# Shaping a nanobody against gamma-glutamylcyclotransferase

The target is gamma-glutamylcyclotransferase from Hyphomicrobiales.

Target sequence: MLYFAYGSNMDPVQMRQRCPDSTVLSAAVLKGHVLCFPRLSDARQCGVASYEQHPAYDLWGVVYRLSLNDFVRLDAHEGYHAGRRADLNAYNRITITVQIDNTPTGAETYLANRQHRLHLPSTAYLKHLCDGARYHGLPAAYQSMLTSLPCSDRV

Starting nanobody, numbered sequentially along the chain: QVQLVESGGGLVQAGGSLRLSCAASGFISPGYAMAWFRRAPGKEREFVAAIAGIGHMTFYTDSVKGRFTISRDHAKNTVSLQMNSLRPEDTAVYYCATNKVLTKKQYWGQGTRVTVSA

Here is the predicted structure of the unmutated complex.
């Protein structure tokens, strides 16, 4: 099964720990969507990534191939429980279509349950995105955009 | 050393508009994000809006999304906040700030007062 990562799971060090059976398929893009930070993670004490529709922007990420056991582990990390009401999950797993070299590809992803306010990410959290984007060779302009994002300032 | 100077505050009736501006002097790298924060009387400073240092990414707190627009003039090294459909609860001192993902420093302006009357 395919998984589209656009947040901290783009970082290969974190992803190997969470999903030991995972393999990288390709960089990919979810067209017409923009990165946002609509949810506070208690564990990280900062805003964490999700996205919303916006025709002016594209969301870049990484498609992994996961085993069924990897999805069980990943669901736990994302606070998703199949069979629980969606409003009780931190993230909900959904099926989307991303583009790999302009070829439509079905993949699972995690969409945050949006809270009522925006929560800025921390420097440490954004480093996962920046490192992952560099490691997987996401477009240079997208990498530059990530390094320009505002942060909550852990100071 | 960076200095930030806000302008454009004032008194306005509810439903009105104001445009705040923040001019930065000194060296500011392209990686610095620019942001607006505000502090209402008796409250903590809260985030209002931010724009990434490079690119097109903008951030807004929910209470201002759709009413406020942050923009950046790269040639003049300024950031602006267009505030439309103002409400009495938008009354605050508005501060411009810089921020960067990989730096520990934030620079703050001295603030500009916005008062929205009923």
């Amino acid at each position: 099964m395919l998984y589209f990562a656009y947040g901290s799971n783009m970082d290969p060090v974190q992803m190997r720990q969470r999903c030991p059976d995972s393999t990288v398929l390709s960089a990919a893009v979810l067209k017409g969507h923009v990165l946002c930070f609509p949810r506070l993670s208690d564990a990280r004490q900062c805003g964490v990534a999700s996205y919303e529709q916006h025709p002016a922007y594209d969301l870049w990420g990484v498609v992994y191939r996961l085993s069924l056991n990897d999805f069980v582990r990943l669901d736990a990390h994302e606070g998703y429980h199949a069979g629980r009401r969606a409003d009780l999950n931190a993230y909900n797993r959904i099926t989307i279509t991303v583009q790999i070299d302009n070829t439509p590809t079905g993949a699972e992803t995690y969409l945050a349950n949006r809270q009522h306010r925006l929560h800025l990410p921390s420097t440490a959290y954004l480093k996962h995105l920046c490192d992952g984007a560099r490691y997987h060779g996401l477009p240079a302009a997208y990498q530059s955009m990530l390094t320009s994002l505002p942060c909550s300032d852990r100071v | 050393q960076v200095q930030l100077v806000e302008s454009g505050g004032g008194l306005v009736q509810a439903g009105g508009s104001l445009r705040l501006s923040c001019a930065a002097s000194g060296f500011i790298s392209p990686g610095y994000a620019m942001a607006w924060f505000r502090r209402a009387p008796g409250k903590e400073r809260e985030f209002v809006a931010a724009i990434a240092g490079i690119g097109h990414m903008t951030f807004y707190t929910d209470s201002v999304k759709g009413r406020f627009t942050i923009s950046r003039d790269h040639a003049k090294n300024t950031v602006s906040l267009q505030m439309n459909s103002l409400r009495p609860e938008d009354t605050a001192v508005y501060y411009c700030a810089t921020n960067k993902v990989l730096t520990k420093k934030q620079y703050w302006g001295q603030g500009t007062r916005v008062t929205v009357s009923a």

Every structure and every verdict on binding here is computed, not measured.

## CDR1, CDR2 and nearby CDR3 contacts

Problem: What does P to G at position 30 do, where the CDR1 proline only grazes target S148?

Solution: The candidate is expected to be a stronger binder and becomes the template for further mutations. G30 has no lasting contact, but binder F59 gains target H119 and P121, and binder D62 forms a salt bridge with target R117. Removing proline may relax the loop.

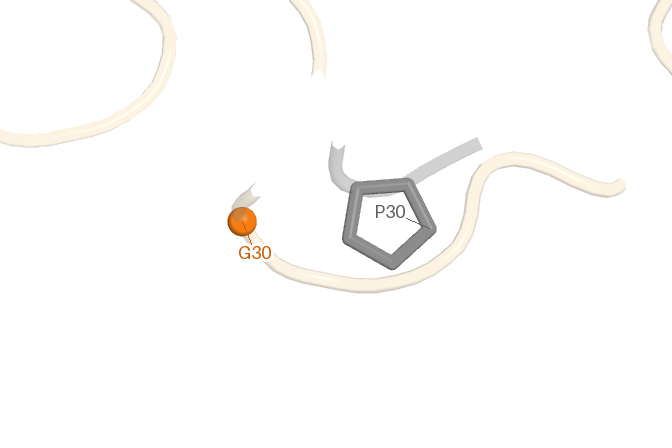
P to G at position 30, with old in gray and new in orange; target residues, blue in close-ups, are too distant to appear. Dashes in these pictures mark polar contacts in a single prediction; a bond that most other predictions lack is treated as absent in the text.

Problem: What about H to L at position 56, where the CDR2 histidine brushes target Y57?

Solution: It is far inferior by the score, so the template stays. The model cannot place this nanobody reliably, leaving no contacts to explain why.

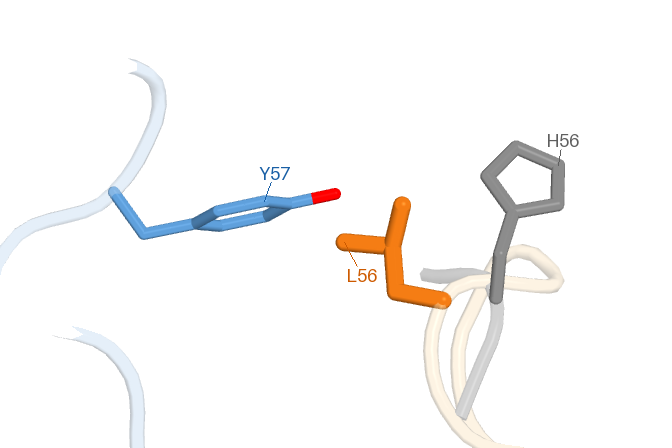
H to L at position 56 near target Y57, overlaid on the template's pose.

Problem: Binder G31 skims target T147 and S148, while L102 in CDR3 rests against that threonine. What follows from G to Y at position 31 with L to M at position 102?

Solution: A weaker binder is expected, and neither mutation is kept. Y31 grazes only target S148, while M102 meets target C130 and T147. The contacts do not clearly explain the decline.

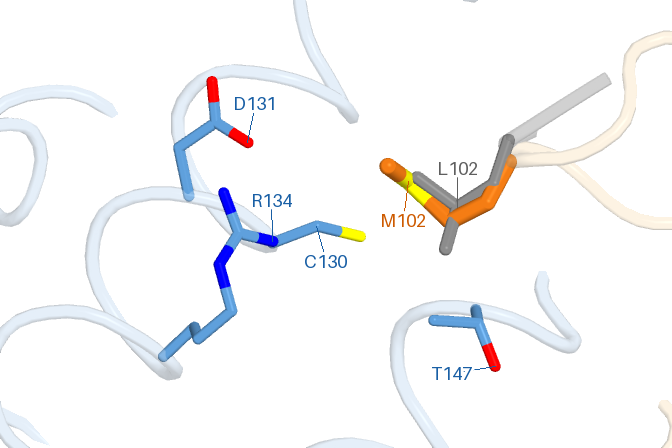
L to M at position 102, with target C130, D131, R134 and T147.

Problem: Binder Y32 and I51 lightly touch target S148 and P150, respectively. How do Y to S at position 32 and I to M at position 51 fare?

Solution: The pair is far inferior by the score and is dropped. S32 still brushes target S148, and M51 has no stable contact. Despite gains elsewhere, binder G53 loses its backbone hydrogen bond to target S148, so the original residues may support the loops' shape.

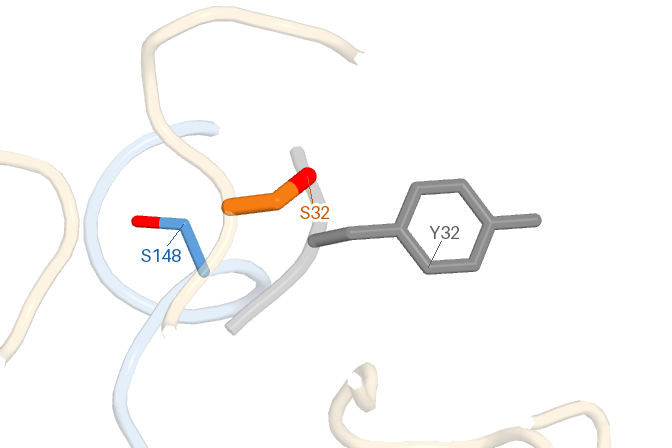
Y to S at position 32, beside target S148.

Problem: Binder H56 grazes target Y57, M57 lies against target L35, F37 and L149, and K100 skims target T147. What if we combine H to L at position 56, M to L at position 57 and K to H at position 100?

Solution: This candidate is expected to be a much stronger binder and becomes the template. Both leucines hydrogen-bond through their backbones to target Y57, and L57 presses against that ring and target V34. H100 meets target T147, and its backbone bonds to target R154. Contacts shift elsewhere too, suggesting that the nanobody settles differently. Since L56 fared badly alone, its effect apparently depends on its companions.

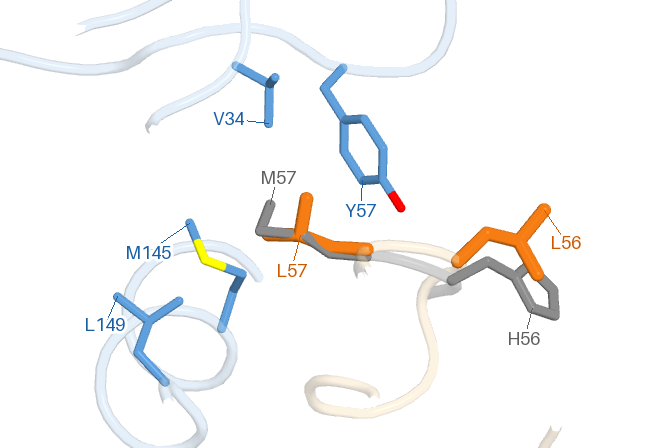
M to L at position 57 and H to L at position 56 near target V34, Y57, M145 and L149, with the old binder overlaid on the new pose.

## CDR3 and the loops around it

Problem: Binder G30 brushes target S144 and S148, and the T103 backbone bonds to target R154. What happens with G to D at position 30 and T to D at position 103?

Solution: The result is superior by the score and is the new template. D30 grazes target S144, and D103 keeps the backbone bond. Negative charge may suit the nearby arginine, though no new salt bridge appears and neither mutation is isolated.

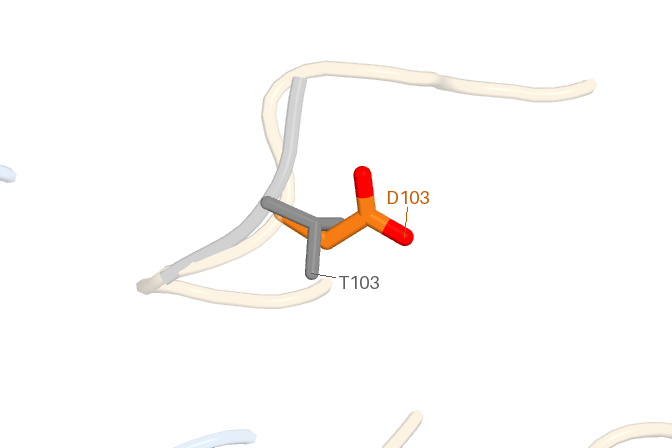
T to D at position 103, with no target residue near enough to draw.

Problem: Binder L102 nestles against target K127, C130 and T147. What does L to Q at position 102 change?

Solution: A much weaker binder is expected, so leucine stays. Q102 only skims target C130 and T147, and binder D62 loses its salt bridge. A polar amide probably fits this helical patch less well than a hydrophobic side chain.

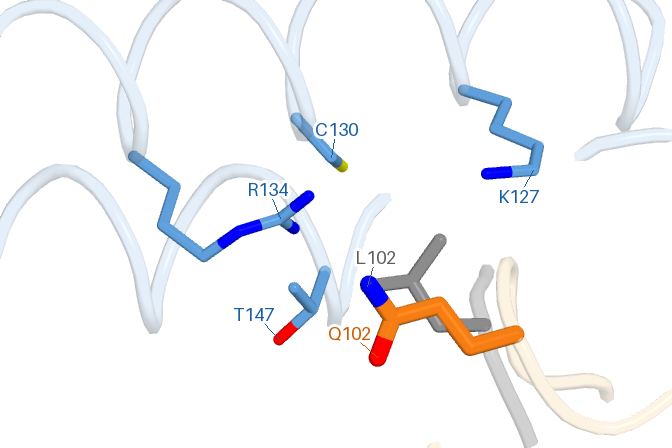
L to Q at position 102, among target K127, C130, R134 and T147.

Problem: Binder G55 has no lasting contact, while N99 hydrogen-bonds to the backbone of target L149. What about G to V at position 55 with N to E at position 99?

Solution: Far inferior by the score, this candidate is set aside. No dependable pose emerges. Valine might strain the CDR2 turn, or glutamate might fail to replace asparagine as a hydrogen-bond donor.

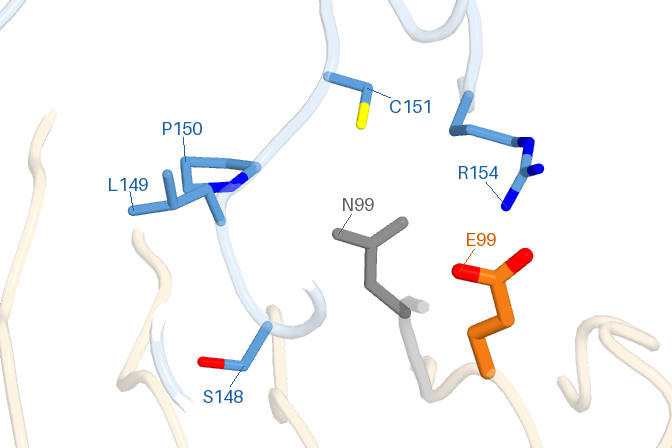
N to E at position 99, overlaid on the template's pose near target S148 to C151 and R154.

Problem: Binder K104 makes glancing contact with target R154. Does K to Y at position 104 matter?

Solution: The two designs are about level by the score, and the template stays. Y104 also just grazes the arginine. Binder N99 gains a hydrogen bond to target R154 while binder D62 loses its salt bridge, perhaps an even trade.

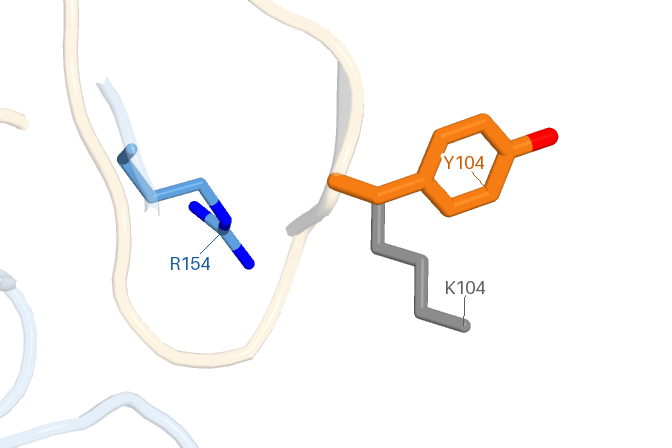
K to Y at position 104, beside target R154.

Problem: Binder H100, V101 and D103 all bond through their backbones to target R154. The first two also touch target T147, and the valine meets target L126 and C130. What comes of H to Y at position 100, V to I at position 101 and D to E at position 103?

Solution: The candidate is expected to be a much weaker binder and is not kept. Its placement is uncertain, but three larger side chains may crowd a closely fitted loop.

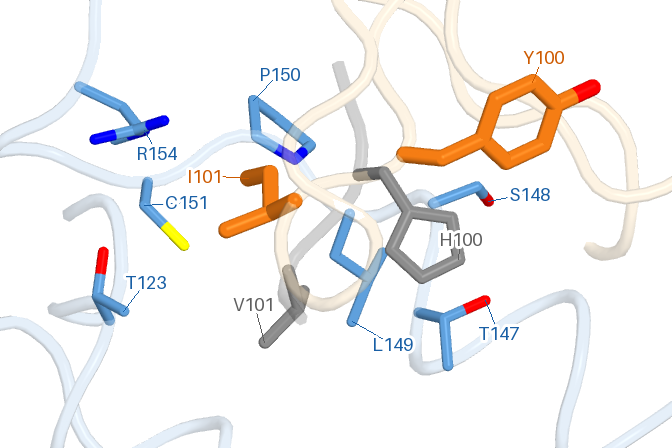
V to I at position 101 and H to Y at position 100, with target T123, T147 to C151 and R154.

Problem: Binder A52 brushes target S148, and N99 bonds to target L149. How do A to I at position 52 and N to G at position 99 perform?

Solution: By the score they are far inferior, leaving the template unchanged. With no trustworthy pose, added bulk and the loss of asparagine's hydrogen bond are only possible explanations.

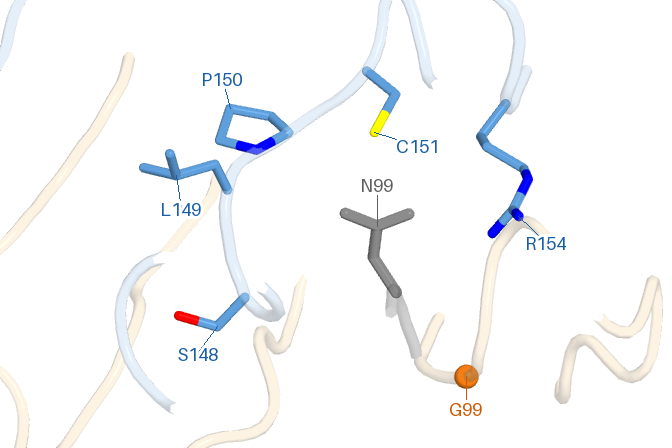
N to G at position 99, overlaid on the template's pose beside target S148 to C151 and R154.

## Around target L149 and P150

Problem: Binder F59 sits against target F37, L118, L149 and P150, while G55 has no regular partner. What follows from G to N at position 55 and F to D at position 59?

Solution: A much weaker binder is expected, and both are discarded. N55 reaches target Y57 and M145, but D59 touches only target L120. A carboxylate probably covers the hydrophobic patch poorly, though either mutation could contribute.

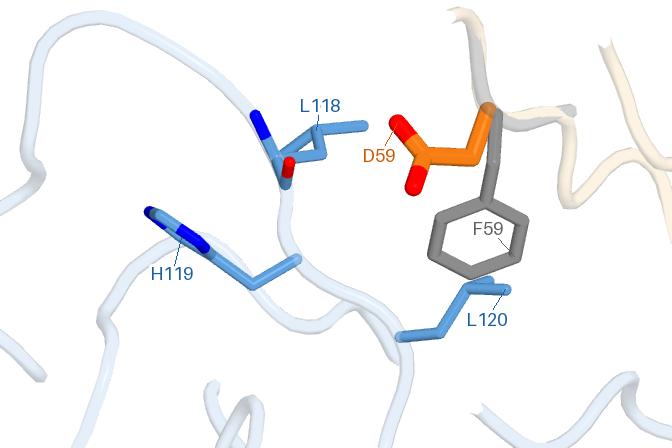
F to D at position 59 near target L118, H119 and L120, with the old binder overlaid on the new pose.

Problem: What does N to H at position 99 do alone, given asparagine's bond to the target L149 backbone?

Solution: Predicted binding is about unchanged, so the template keeps asparagine. H99 preserves the bond and adds contact with target C151 and R154. Donating that hydrogen bond may matter more than the extra packing.

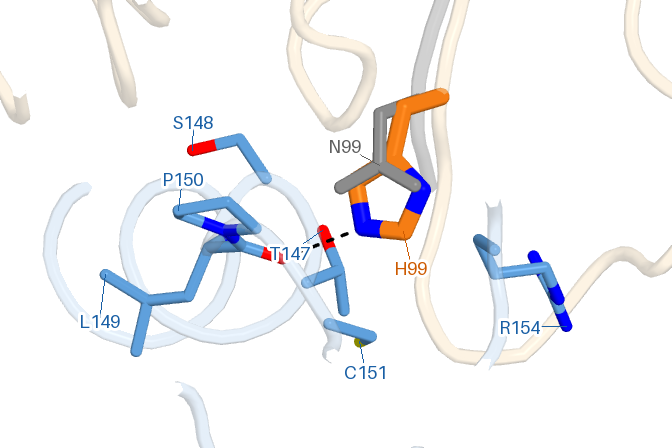
N to H at position 99, with target T147 to C151 and R154.

Problem: Binder G31 bonds to target T147 and S148, L57 leans on target V34 and Y57, and V101 meets target L126, C130 and T147. What about G to N at position 31, L to I at position 57 and V to Y at position 101?

Solution: The trio is far inferior by the score and is dropped. Y101 additionally reaches target T123, K127 and C151, but N31 loses glycine's backbone bonds, and I57 trades target Y57 for M145 and L149. The lost hydrogen bonds may outweigh the broader contact.

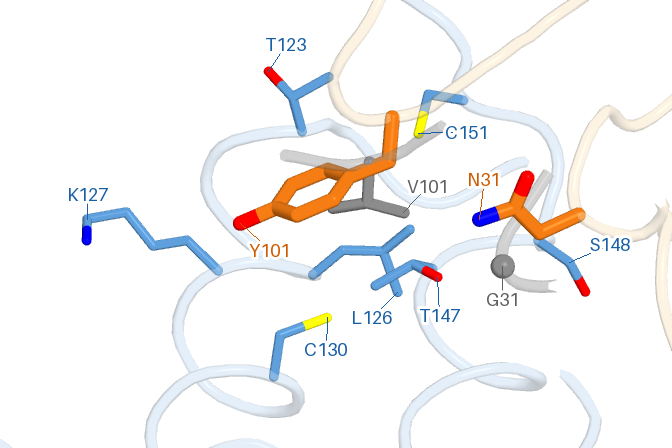
V to Y at position 101 and G to N at position 31, with target residues including L126, C130, T147 and S148.

Problem: Binder F59 covers target F37, L118, L149 and P150. How does F to M at position 59 compare?

Solution: It is expected to be a weaker binder, so phenylalanine stays. M59 keeps these partners except target L149, and binder D62 loses its salt bridge. A broad ring probably fills the patch better than a flexible chain.

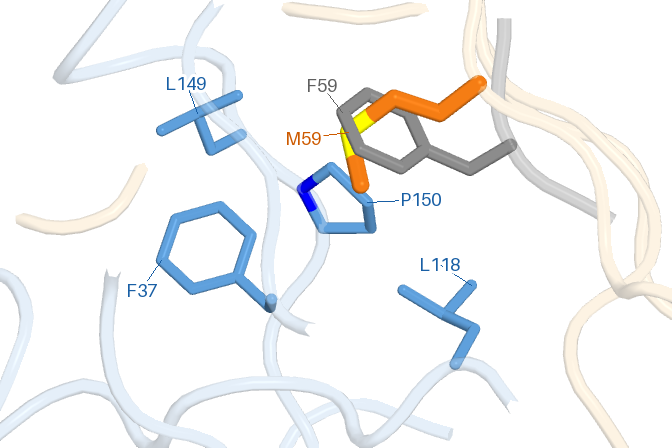
F to M at position 59, against target F37, L118, L149 and P150.

## The whole interface

The best design is far superior to the start by the score, with a confidently predicted interface. Its changed residues are D30, L56, L57, H100 and D103.

Final sequence: QVQLVESGGGLVQAGGSLRLSCAASGFISDGYAMAWFRRAPGKEREFVAAIAGIGLLTFYTDSVKGRFTISRDHAKNTVSLQMNSLRPEDTAVYYCATNHVLDKKQYWGQGTRVTVSA

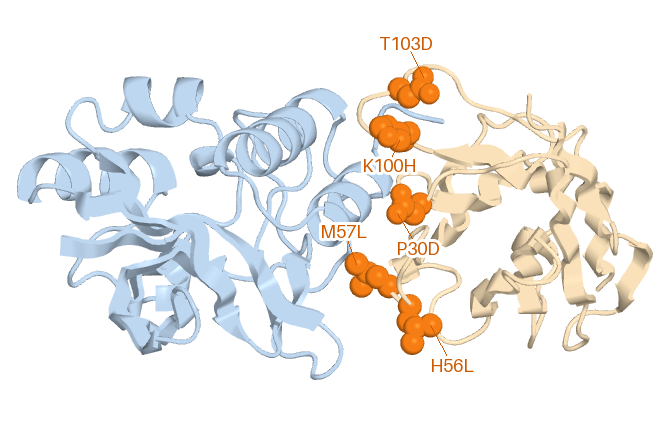
The final complex, with the target pale blue, the binder pale orange and side chains that differ from the start as orange spheres.

The predictions favor hydrophobic packing framed by backbone hydrogen bonds. In CDR2, that means aromatic F59 over target F37, L118, L149 and P150, and L57 beside target V34 and Y57, best seen together with binder L56 and H100. In CDR3, they favor compact V101 and leucine at 102 against the target's helices, a hydrogen-bond donor at 99, and a backbone that meets target R154. Binder G31 adds backbone bonds to target T147 and S148.

They argue against a polar residue at binder position 102 and against losing the ring at 59. Less certainly, since these mutations came in groups, they discourage extra bulk at 31, 52, 55 and 101.